# Nanobody mutations at the surface of a YlxR domain-containing protein

The target is a YlxR domain-containing protein from the Terrabacteria group: MSPKHVPLRKCIGCQTMKAKRDLIRIVATPDGAIRIDPTGKAAGRGAYLCPTVACFELALKRKALERALKRPVPAEIWDSVKRQLEGTAHG

The starting nanobody (VHH) is: QLQLVESGGGLVQAGGSMRLSCAASRNDDILGMGWHRQAPGKQRELVAKIVMLNPVYADSVKGRFTISRDNTKNTVYLQMNSLKVEDTAVYYCAAFDTETNKTYWGQGTQVTVSS

Predicted starting complex, target first:
């Protein structure tokens, strides 16, 4: 574990341990919804992704989010994350 | 709804520096915040944004502008150094709210760079 007071999580894209606060959490809530959870406070099964296009593309190609959350992930969730991660494409 | 208030714009000589601030009315459920700008007769373009704590910059401002975010406040800052006349524009703060799945915009602040 890097500095002892910083929680780490594995990015589902690059498979590298990163500080939790630097990662996007996507959660399957108990009611069955899939949500983007920037604060990490939502209840449910969560998966973590580096906020980079490279990790987003790896996770999408490998269906890593669906496997981690054990639920289908709506295209709208992927579209929202993609738009936020792209540099100049949607400016 | 989410409200964004920009501050810090004004007039500055080329080569100078300026710092913009944007405060959001809430401090949760915001995935990304950033700055866009629009010069007269041109389309609005991304300048810089920060997703969680990861910054992204337009090529035209890399190395000159720095975006940062205060973790305890939904406040984002844009430090603009080595300003050029081409940086003259209205600068708009934007924030993406994950509760509503919408982008919210500030009213804009004018930045004018004189030679």
């Amino acid at each position: 574990m890097s500095p002892k007071h910083v929680p780490l999580r594995k990015c589902i894209g690059c498979q590298t341990m990163k500080a939790k606060r630097d990662l996007i959490r996507i959660v399957a809530t108990p009611d069955g919804a899939i949500r983007i959870d920037p604060t990490g406070k939502a209840a449910g099964r969560g998966a973590y992704l580096c906020p980079t296009v490279a990790c987003f593309e790896l996770a999408l190609k490998r269906k890593a989010l669906e496997r981690a959350l054990k639920r289908p992930v709506p295209a709208e969730i992927w579209d929202s994350v993609k738009r936020q991660l792209e540099g100049t494409a949607h400016g | 709804q989410l409200q964004l208030v920009e501050s810090g714009g004004g007039l500055v000589q080329a080569g100078g520096s300026m710092r913009l601030s944007c405060a959001a009315s809430r401090n949760d459920d915001i995935l990304g915040m950033g700055w866009h700008r629009q010069a007269p007769g041109k389309q609005r373009e991304l300048v810089a944004k920060i997703v969680m704590l990861n910054p992204v910059y337009a090529d035209s401002v890399k190395g000159r502008f720095t975006i940062s975010r205060d973790n305890t406040k939904n406040t984002v800052y844009l430090q603009m150094n080595s300003l050029k006349v081409e940086d003259t524009a209205v600068y708009y703060c934007a924030a993406f709210d994950t509760e509503t799945n919408k982008t919210y915009w500030g009213q804009g602040t004018q930045v004018t760079v004189s030679s």

Numbering runs sequentially along each chain, without an antibody scheme. All structures and binding effects here are computed, and none has been tested experimentally.

The site combines target strand residues I24 and I36, loop residues including P38 and P51, and a helical stretch from E76 to L85 that leads into a C-terminal loop. The nanobody meets it with all three CDRs and some framework. Each step mutates the incumbent, meaning the best design so far, and is compared with it.

## Step 1: K49T

K49T in CDR2 is predicted to weaken binding greatly. The lysine hydrogen-bonds to the target backbone at Q84 and E86, whereas the mutant has no reliably modeled pose. Threonine is probably too short to reach that backbone, and K49 stays.

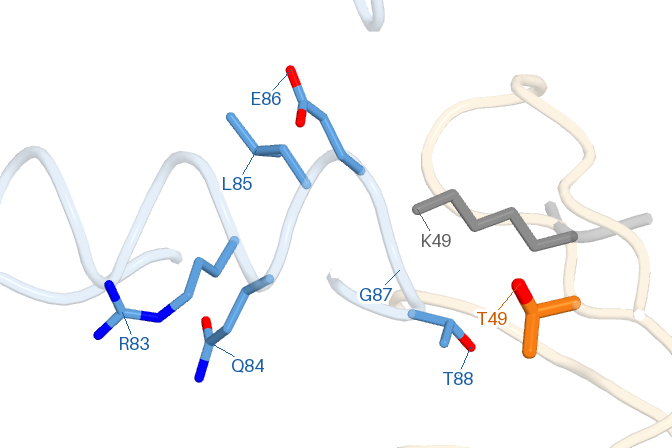
K49T beside target R83 through T88, with the old side chain gray, the new one orange and target residues blue. These views use one predicted model apiece and draw its polar contacts as dashes; the text follows the consensus of the predictions, so the two can differ.

## Step 2: N54V+F96M

With N54V+F96M, predicted affinity is far lower. Binder N54 touches target P51 and hydrogen-bonds to its backbone, while binder F96 rests against target S80 and Q84. Valine has no polar group and methionine no flat ring, so either could be responsible. The mutant cannot be placed with confidence and is dropped.

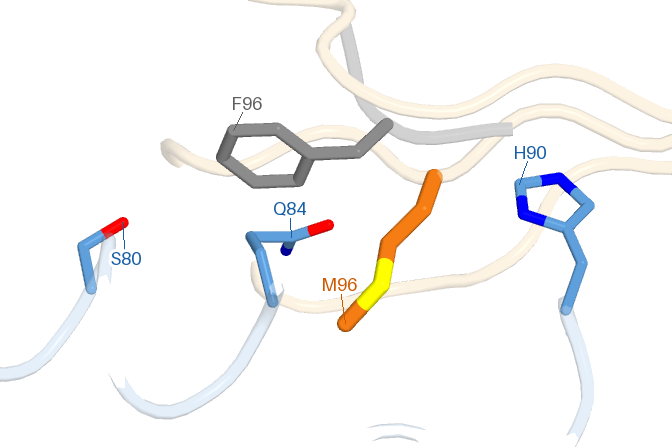
F96M near target S80, Q84 and H90.

## Step 3: N101H

Predicted affinity decreases with N101H in CDR3. Asparagine's hydrogen bonds to target E76 and S80 give way to packing against target I77. The rigid, polar imidazole apparently fits too poorly to repay that loss, so the starting design remains the incumbent.

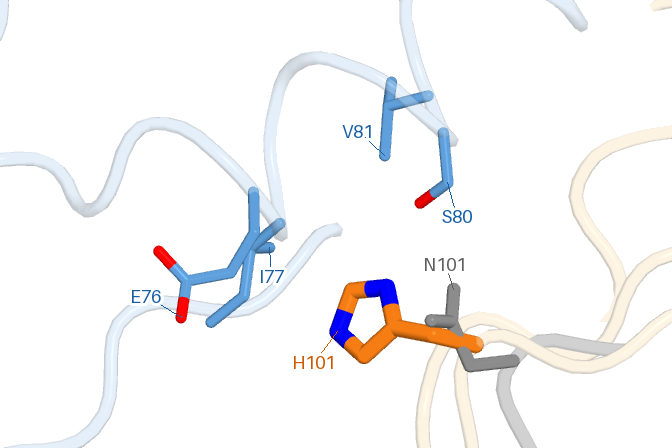
N101H near target E76, I77, S80 and V81.

## Step 4: L53T

L53T in CDR2 is predicted to strengthen binding greatly. Leucine only grazes target R21 and D22, whereas threonine hydrogen-bonds to D22. A small hydroxyl side chain plausibly suits this charged patch better than a poorly packed hydrocarbon. L53T is carried forward.

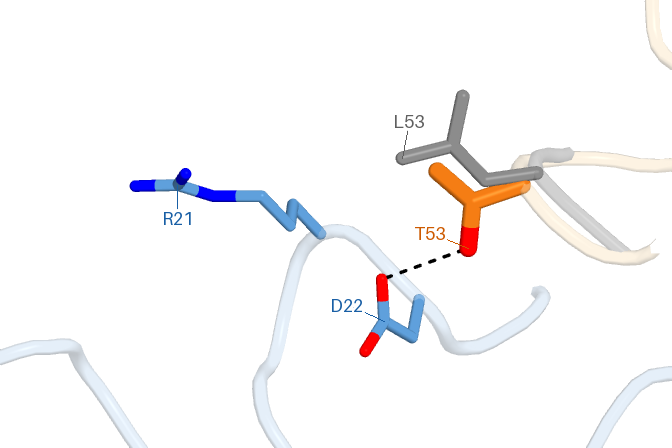
L53T beside target R21 and D22.

## Step 5: F96E

F96E in CDR3 is predicted to destabilize the complex severely. Glutamate still touches target Q84 but loses S80. Elsewhere, binder K49 and T98 lose backbone hydrogen bonds to target E86 and I36, respectively, and binder M52 leaves target P38. New contacts from binder L31, G32 and K49 do not compensate. A charge probably sits badly where the ring packs, and F96 stays.

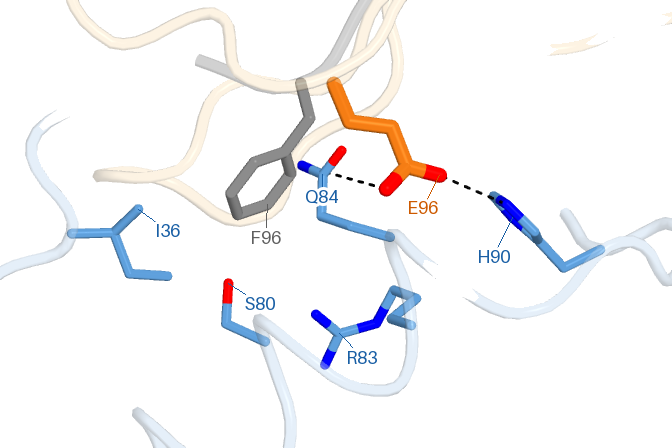
F96E among target I36, S80, R83, Q84 and H90.

## Step 6: D29G

D29G in CDR1 leaves predicted affinity about the same. Aspartate only brushes target P38 and T39, and glycine still brushes P38, so there seems to be little to lose. The incumbent stands.

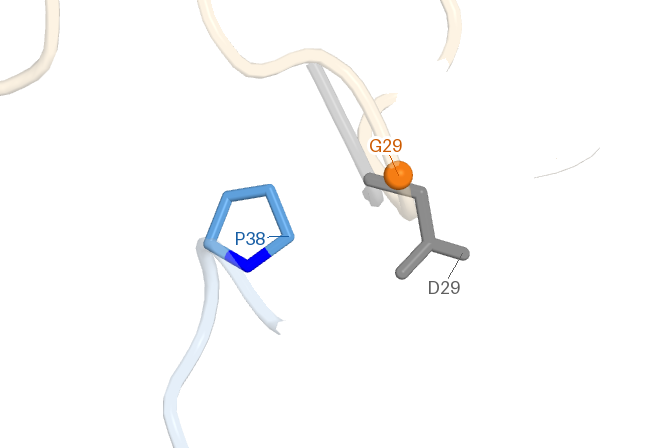
D29G near target P38.

## Step 7: K49W

With K49W, predicted affinity is essentially unchanged. In the incumbent, lysine hydrogen-bonds to the backbone of target R83, Q84 and E86. Tryptophan keeps the Q84 backbone bond, also bonds to that side chain, and lies against target Q84 and G87. Binder G32 and H36 gain hydrogen bonds, while binder M52 loses some packing.

The indole has both reach and an NH donor, which may explain why it can stand in for lysine. The trade is even, so K49 is kept.

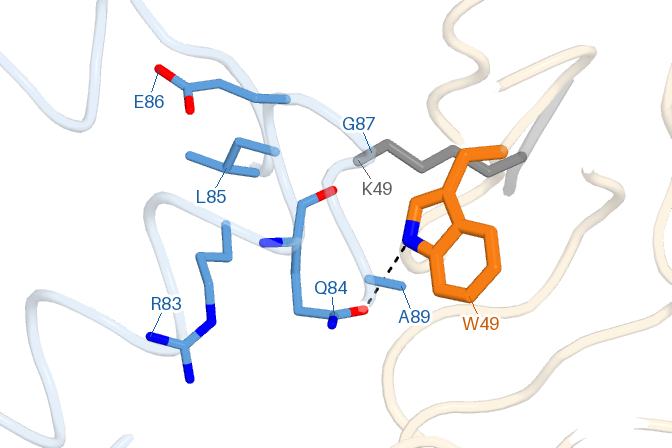
K49W beside target R83 through G87 and A89.

## Step 8: K49R+T98I

Predicted affinity is lower for K49R+T98I. Arginine retains backbone bonds to target Q84 and E86, but not R83. Isoleucine preserves threonine's packing against target I36 and P38, yet lacks the hydroxyl to bond with the I36 backbone. Either loss could matter, and neither mutation is kept.

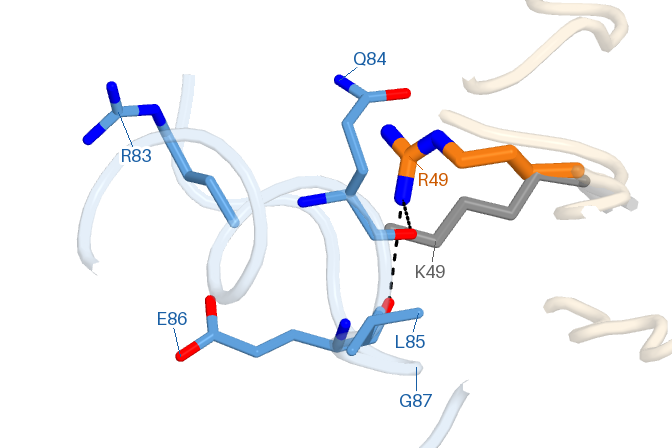
K49R beside target R83 through G87.

## Step 9: N101L

Predicted affinity increases with N101L. The incumbent's hydrogen bond to target E76 is replaced by packing against target E76 and I77. Histidine also reaches I77, so contact alone is not enough; leucine's nonpolar, more adaptable shape probably fits this helix better. N101L joins L53T in the incumbent.

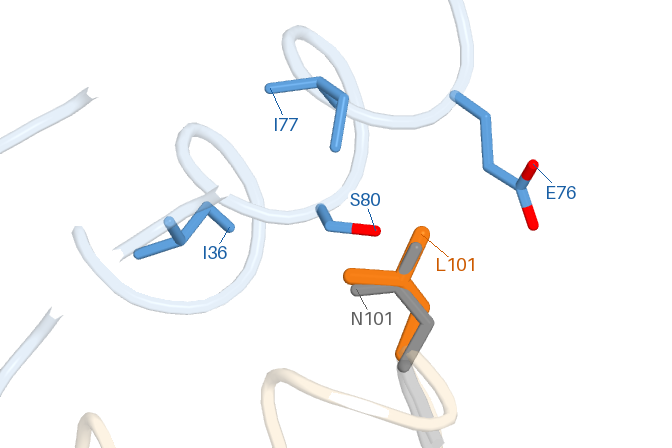
N101L near target I36, E76, I77 and S80.

## Step 10: K49I

K49I is predicted to weaken binding sharply. It removes the amine that bonds to the backbone of target Q84 and E86, and no dependable pose emerges. Together with K49T, this suggests that short, branched side chains cannot span the gap. K49 stays.

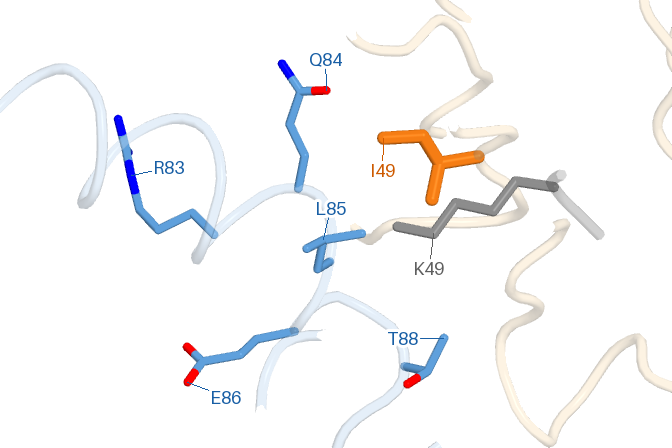
K49I beside target R83 through E86 and T88.

## Step 11: I30Y+V56T

Predicted affinity hardly moves with I30Y+V56T. Binder position 30 only skims target P38 with either side chain. Binder V56 packs against target G87 and T88, while threonine just grazes G87, and binder L101 loses target I77. These contacts appear to be dispensable here, but the pair offers no gain and is set aside.

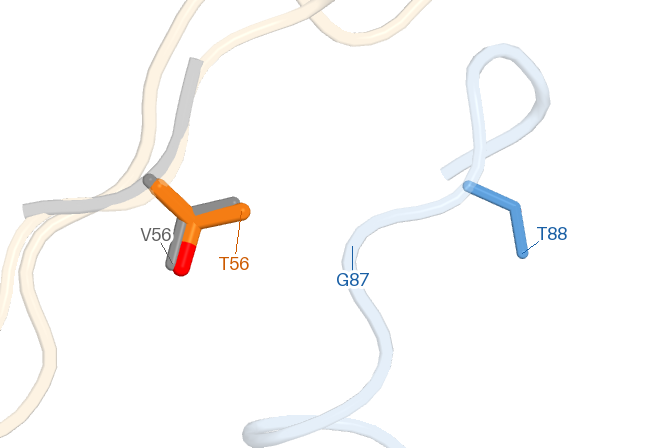
V56T beside target G87 and T88.

## Step 12: V51I

V51I in CDR2 has little effect on predicted affinity. Isoleucine keeps valine's contact with target P51 and extends to target L85. There seems to be room for an extra carbon but no clear reward for it, so the binder keeps V51.

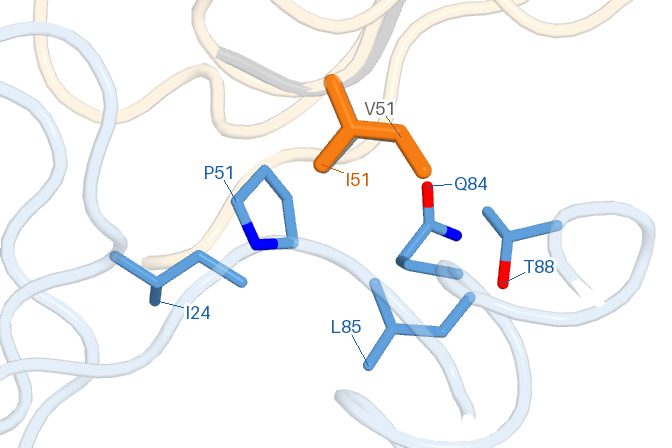
V51I among target I24, P51, Q84, L85 and T88.

## Step 13: T53E+F96V

T53E+F96V is predicted to destabilize the complex greatly, and its binding mode is uncertain. Glutamate would put a negative charge near target D22, threonine's hydrogen-bond partner. Valine would fill much less space against target S80 and Q84 than phenylalanine. Both are plausible causes, and the pair is rejected.

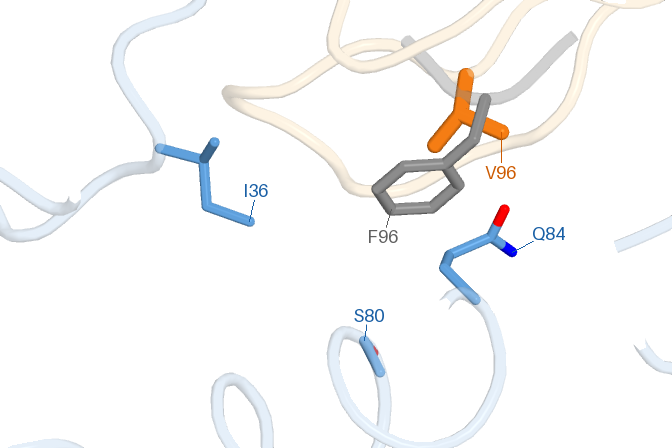
F96V near target I36, S80 and Q84.

## Step 14: L31N

Predicted affinity decreases steeply with L31N in CDR1. Leucine nestles against target I24, I36 and Q84, while the mutant yields no trustworthy pose. A polar amide is probably a poor partner for the isoleucines on the target's strands. L31 stays.

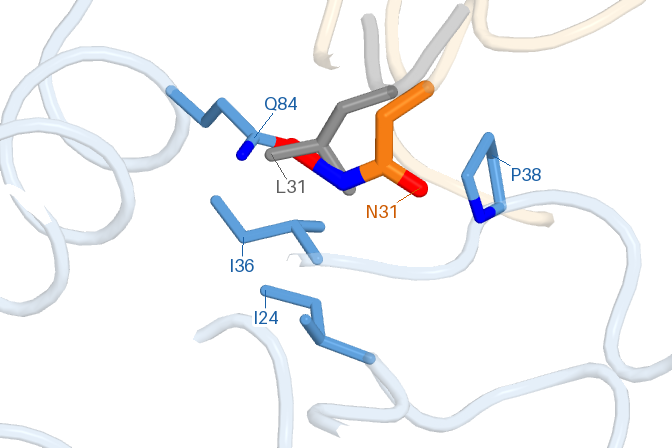
L31N among target I24, I36, P38 and Q84.

## Step 15: T103P

With T103P in CDR3, predicted affinity is lower. Threonine makes only marginal contact with target Q84, and proline makes none consistently, so the contacts do not explain the result. Proline may distort the loop's backbone. The incumbent is unchanged.

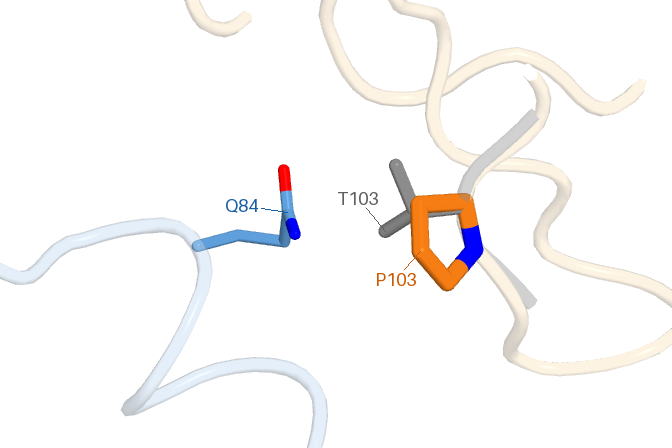
T103P near target Q84.

## Step 16: T53Y+V56T

T53Y+V56T leaves predicted affinity roughly level. Tyrosine gives up the hydrogen bond to target D22 and leans on target R21. Binder T56 this time keeps the packing with target G87 and T88 and bonds to the G87 backbone. These gains may offset the lost bond, but the pair is not adopted.

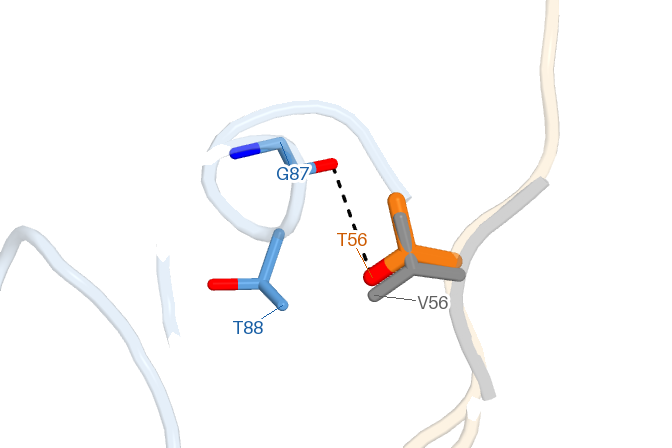
V56T next to target G87 and T88.

## Step 17: T53S+N54I

Predicted affinity is much lower for T53S+N54I. Serine preserves the bond to target D22. Isoleucine still touches target P51 but cannot bond to its backbone, and binder L31 loses target Q84. Suspicion falls on losing the binder's N54 amide, as also happens in step 2, though neither step isolates it. Both mutations are dropped.

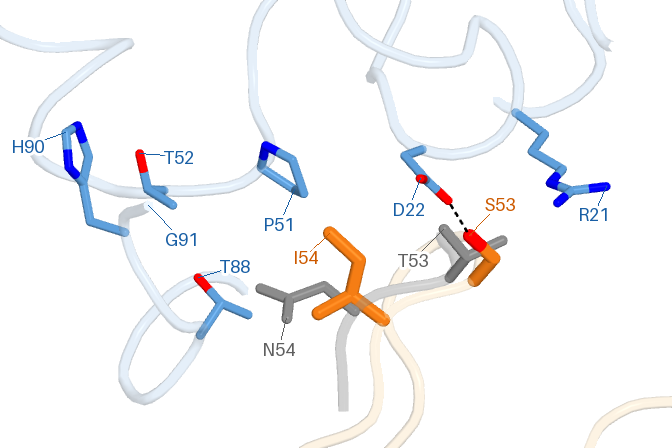
T53S and N54I with nearby target residues, including R21, D22, P51 and T52.

## Step 18: I30V+V51W

I30V+V51W is predicted to weaken binding drastically, leaving no convincing pose. Binder I30 scarcely meets target P38, whereas binder V51 sits directly against target P51. Crowding by tryptophan is therefore the likelier cause, although it is not tested alone. The incumbent holds.

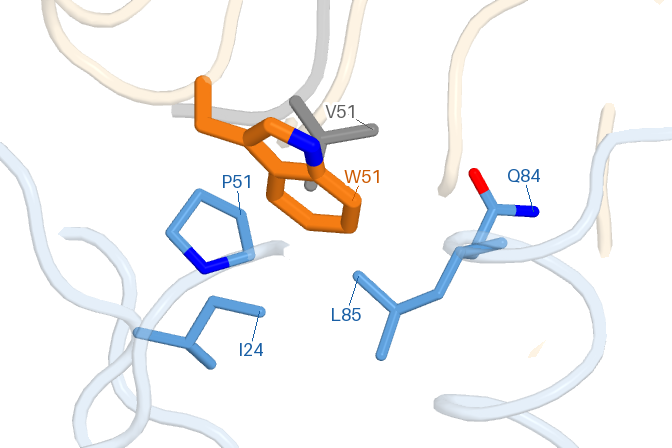
V51W among target I24, P51, Q84 and L85.

## Step 19: G32T+V56I

G32T+V56I is predicted to stabilize the complex. Glycine barely reaches target Q84, whereas threonine hydrogen-bonds to it. At binder position 56, isoleucine shifts the packing from target G87 and T88 to the hydrophobic L85. Binder V51 also gains target L85 and binder H36 gains target A89, while binder L101 loses target I77.

The new bond and the nonpolar packing could each help, and their shares cannot be separated. Both mutations are carried forward.

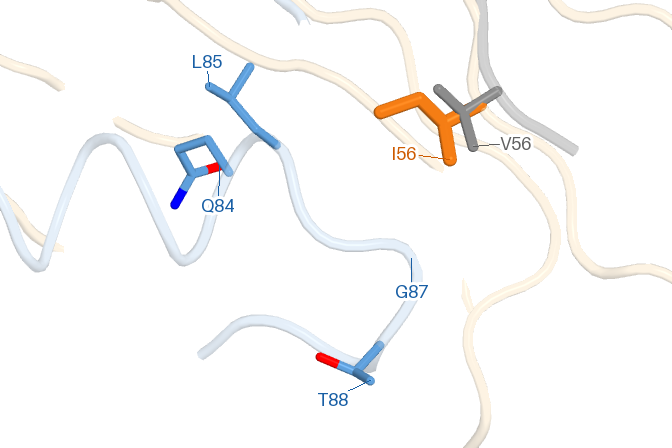
V56I near target Q84, L85, G87 and T88.

## The resulting design

The best design overall is G32T+L53T+V56I+N101L, with far higher predicted affinity than the start.

Its sequence is: QLQLVESGGGLVQAGGSMRLSCAASRNDDILTMGWHRQAPGKQRELVAKIVMTNPIYADSVKGRFTISRDNTKNTVYLQMNSLKVEDTAVYYCAAFDTETLKTYWGQGTQVTVSS

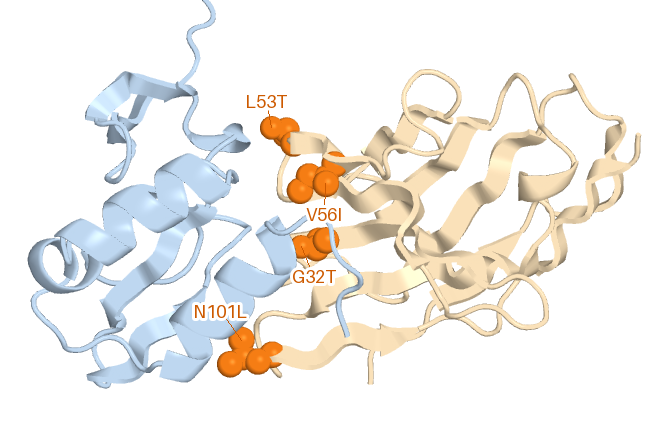
The final complex, with the target pale blue, the binder pale orange and side chains that differ from the start as orange spheres.

## What this target wants from a binder

The predictions favor a mix of packing and hydrogen bonds around target Q84. Binder L31 supplies a hydrophobic side chain toward the target's strands, and binder F96 lays a ring against the helix. Binder position 49 appears to need a long hydrogen-bond donor, such as lysine or tryptophan, to reach the backbone where that helix ends.

Around this center, the favored design has threonines at binder positions 53, 32 and 98, bonding to target D22, Q84 and the I36 backbone, respectively. It also keeps binder N54 for the target's P51 backbone. Medium-sized aliphatic residues suit binder positions 51, 56 and 101. The evidence for positions 32, 54, 56 and 98 comes only from paired mutations.

The predictions argue against short, branched residues at binder position 49, asparagine at 31, glutamate at 96, histidine at 101 and proline at 103. Less directly, they disfavor a very bulky residue at 51, an acid at 53 and a nonpolar replacement at 54.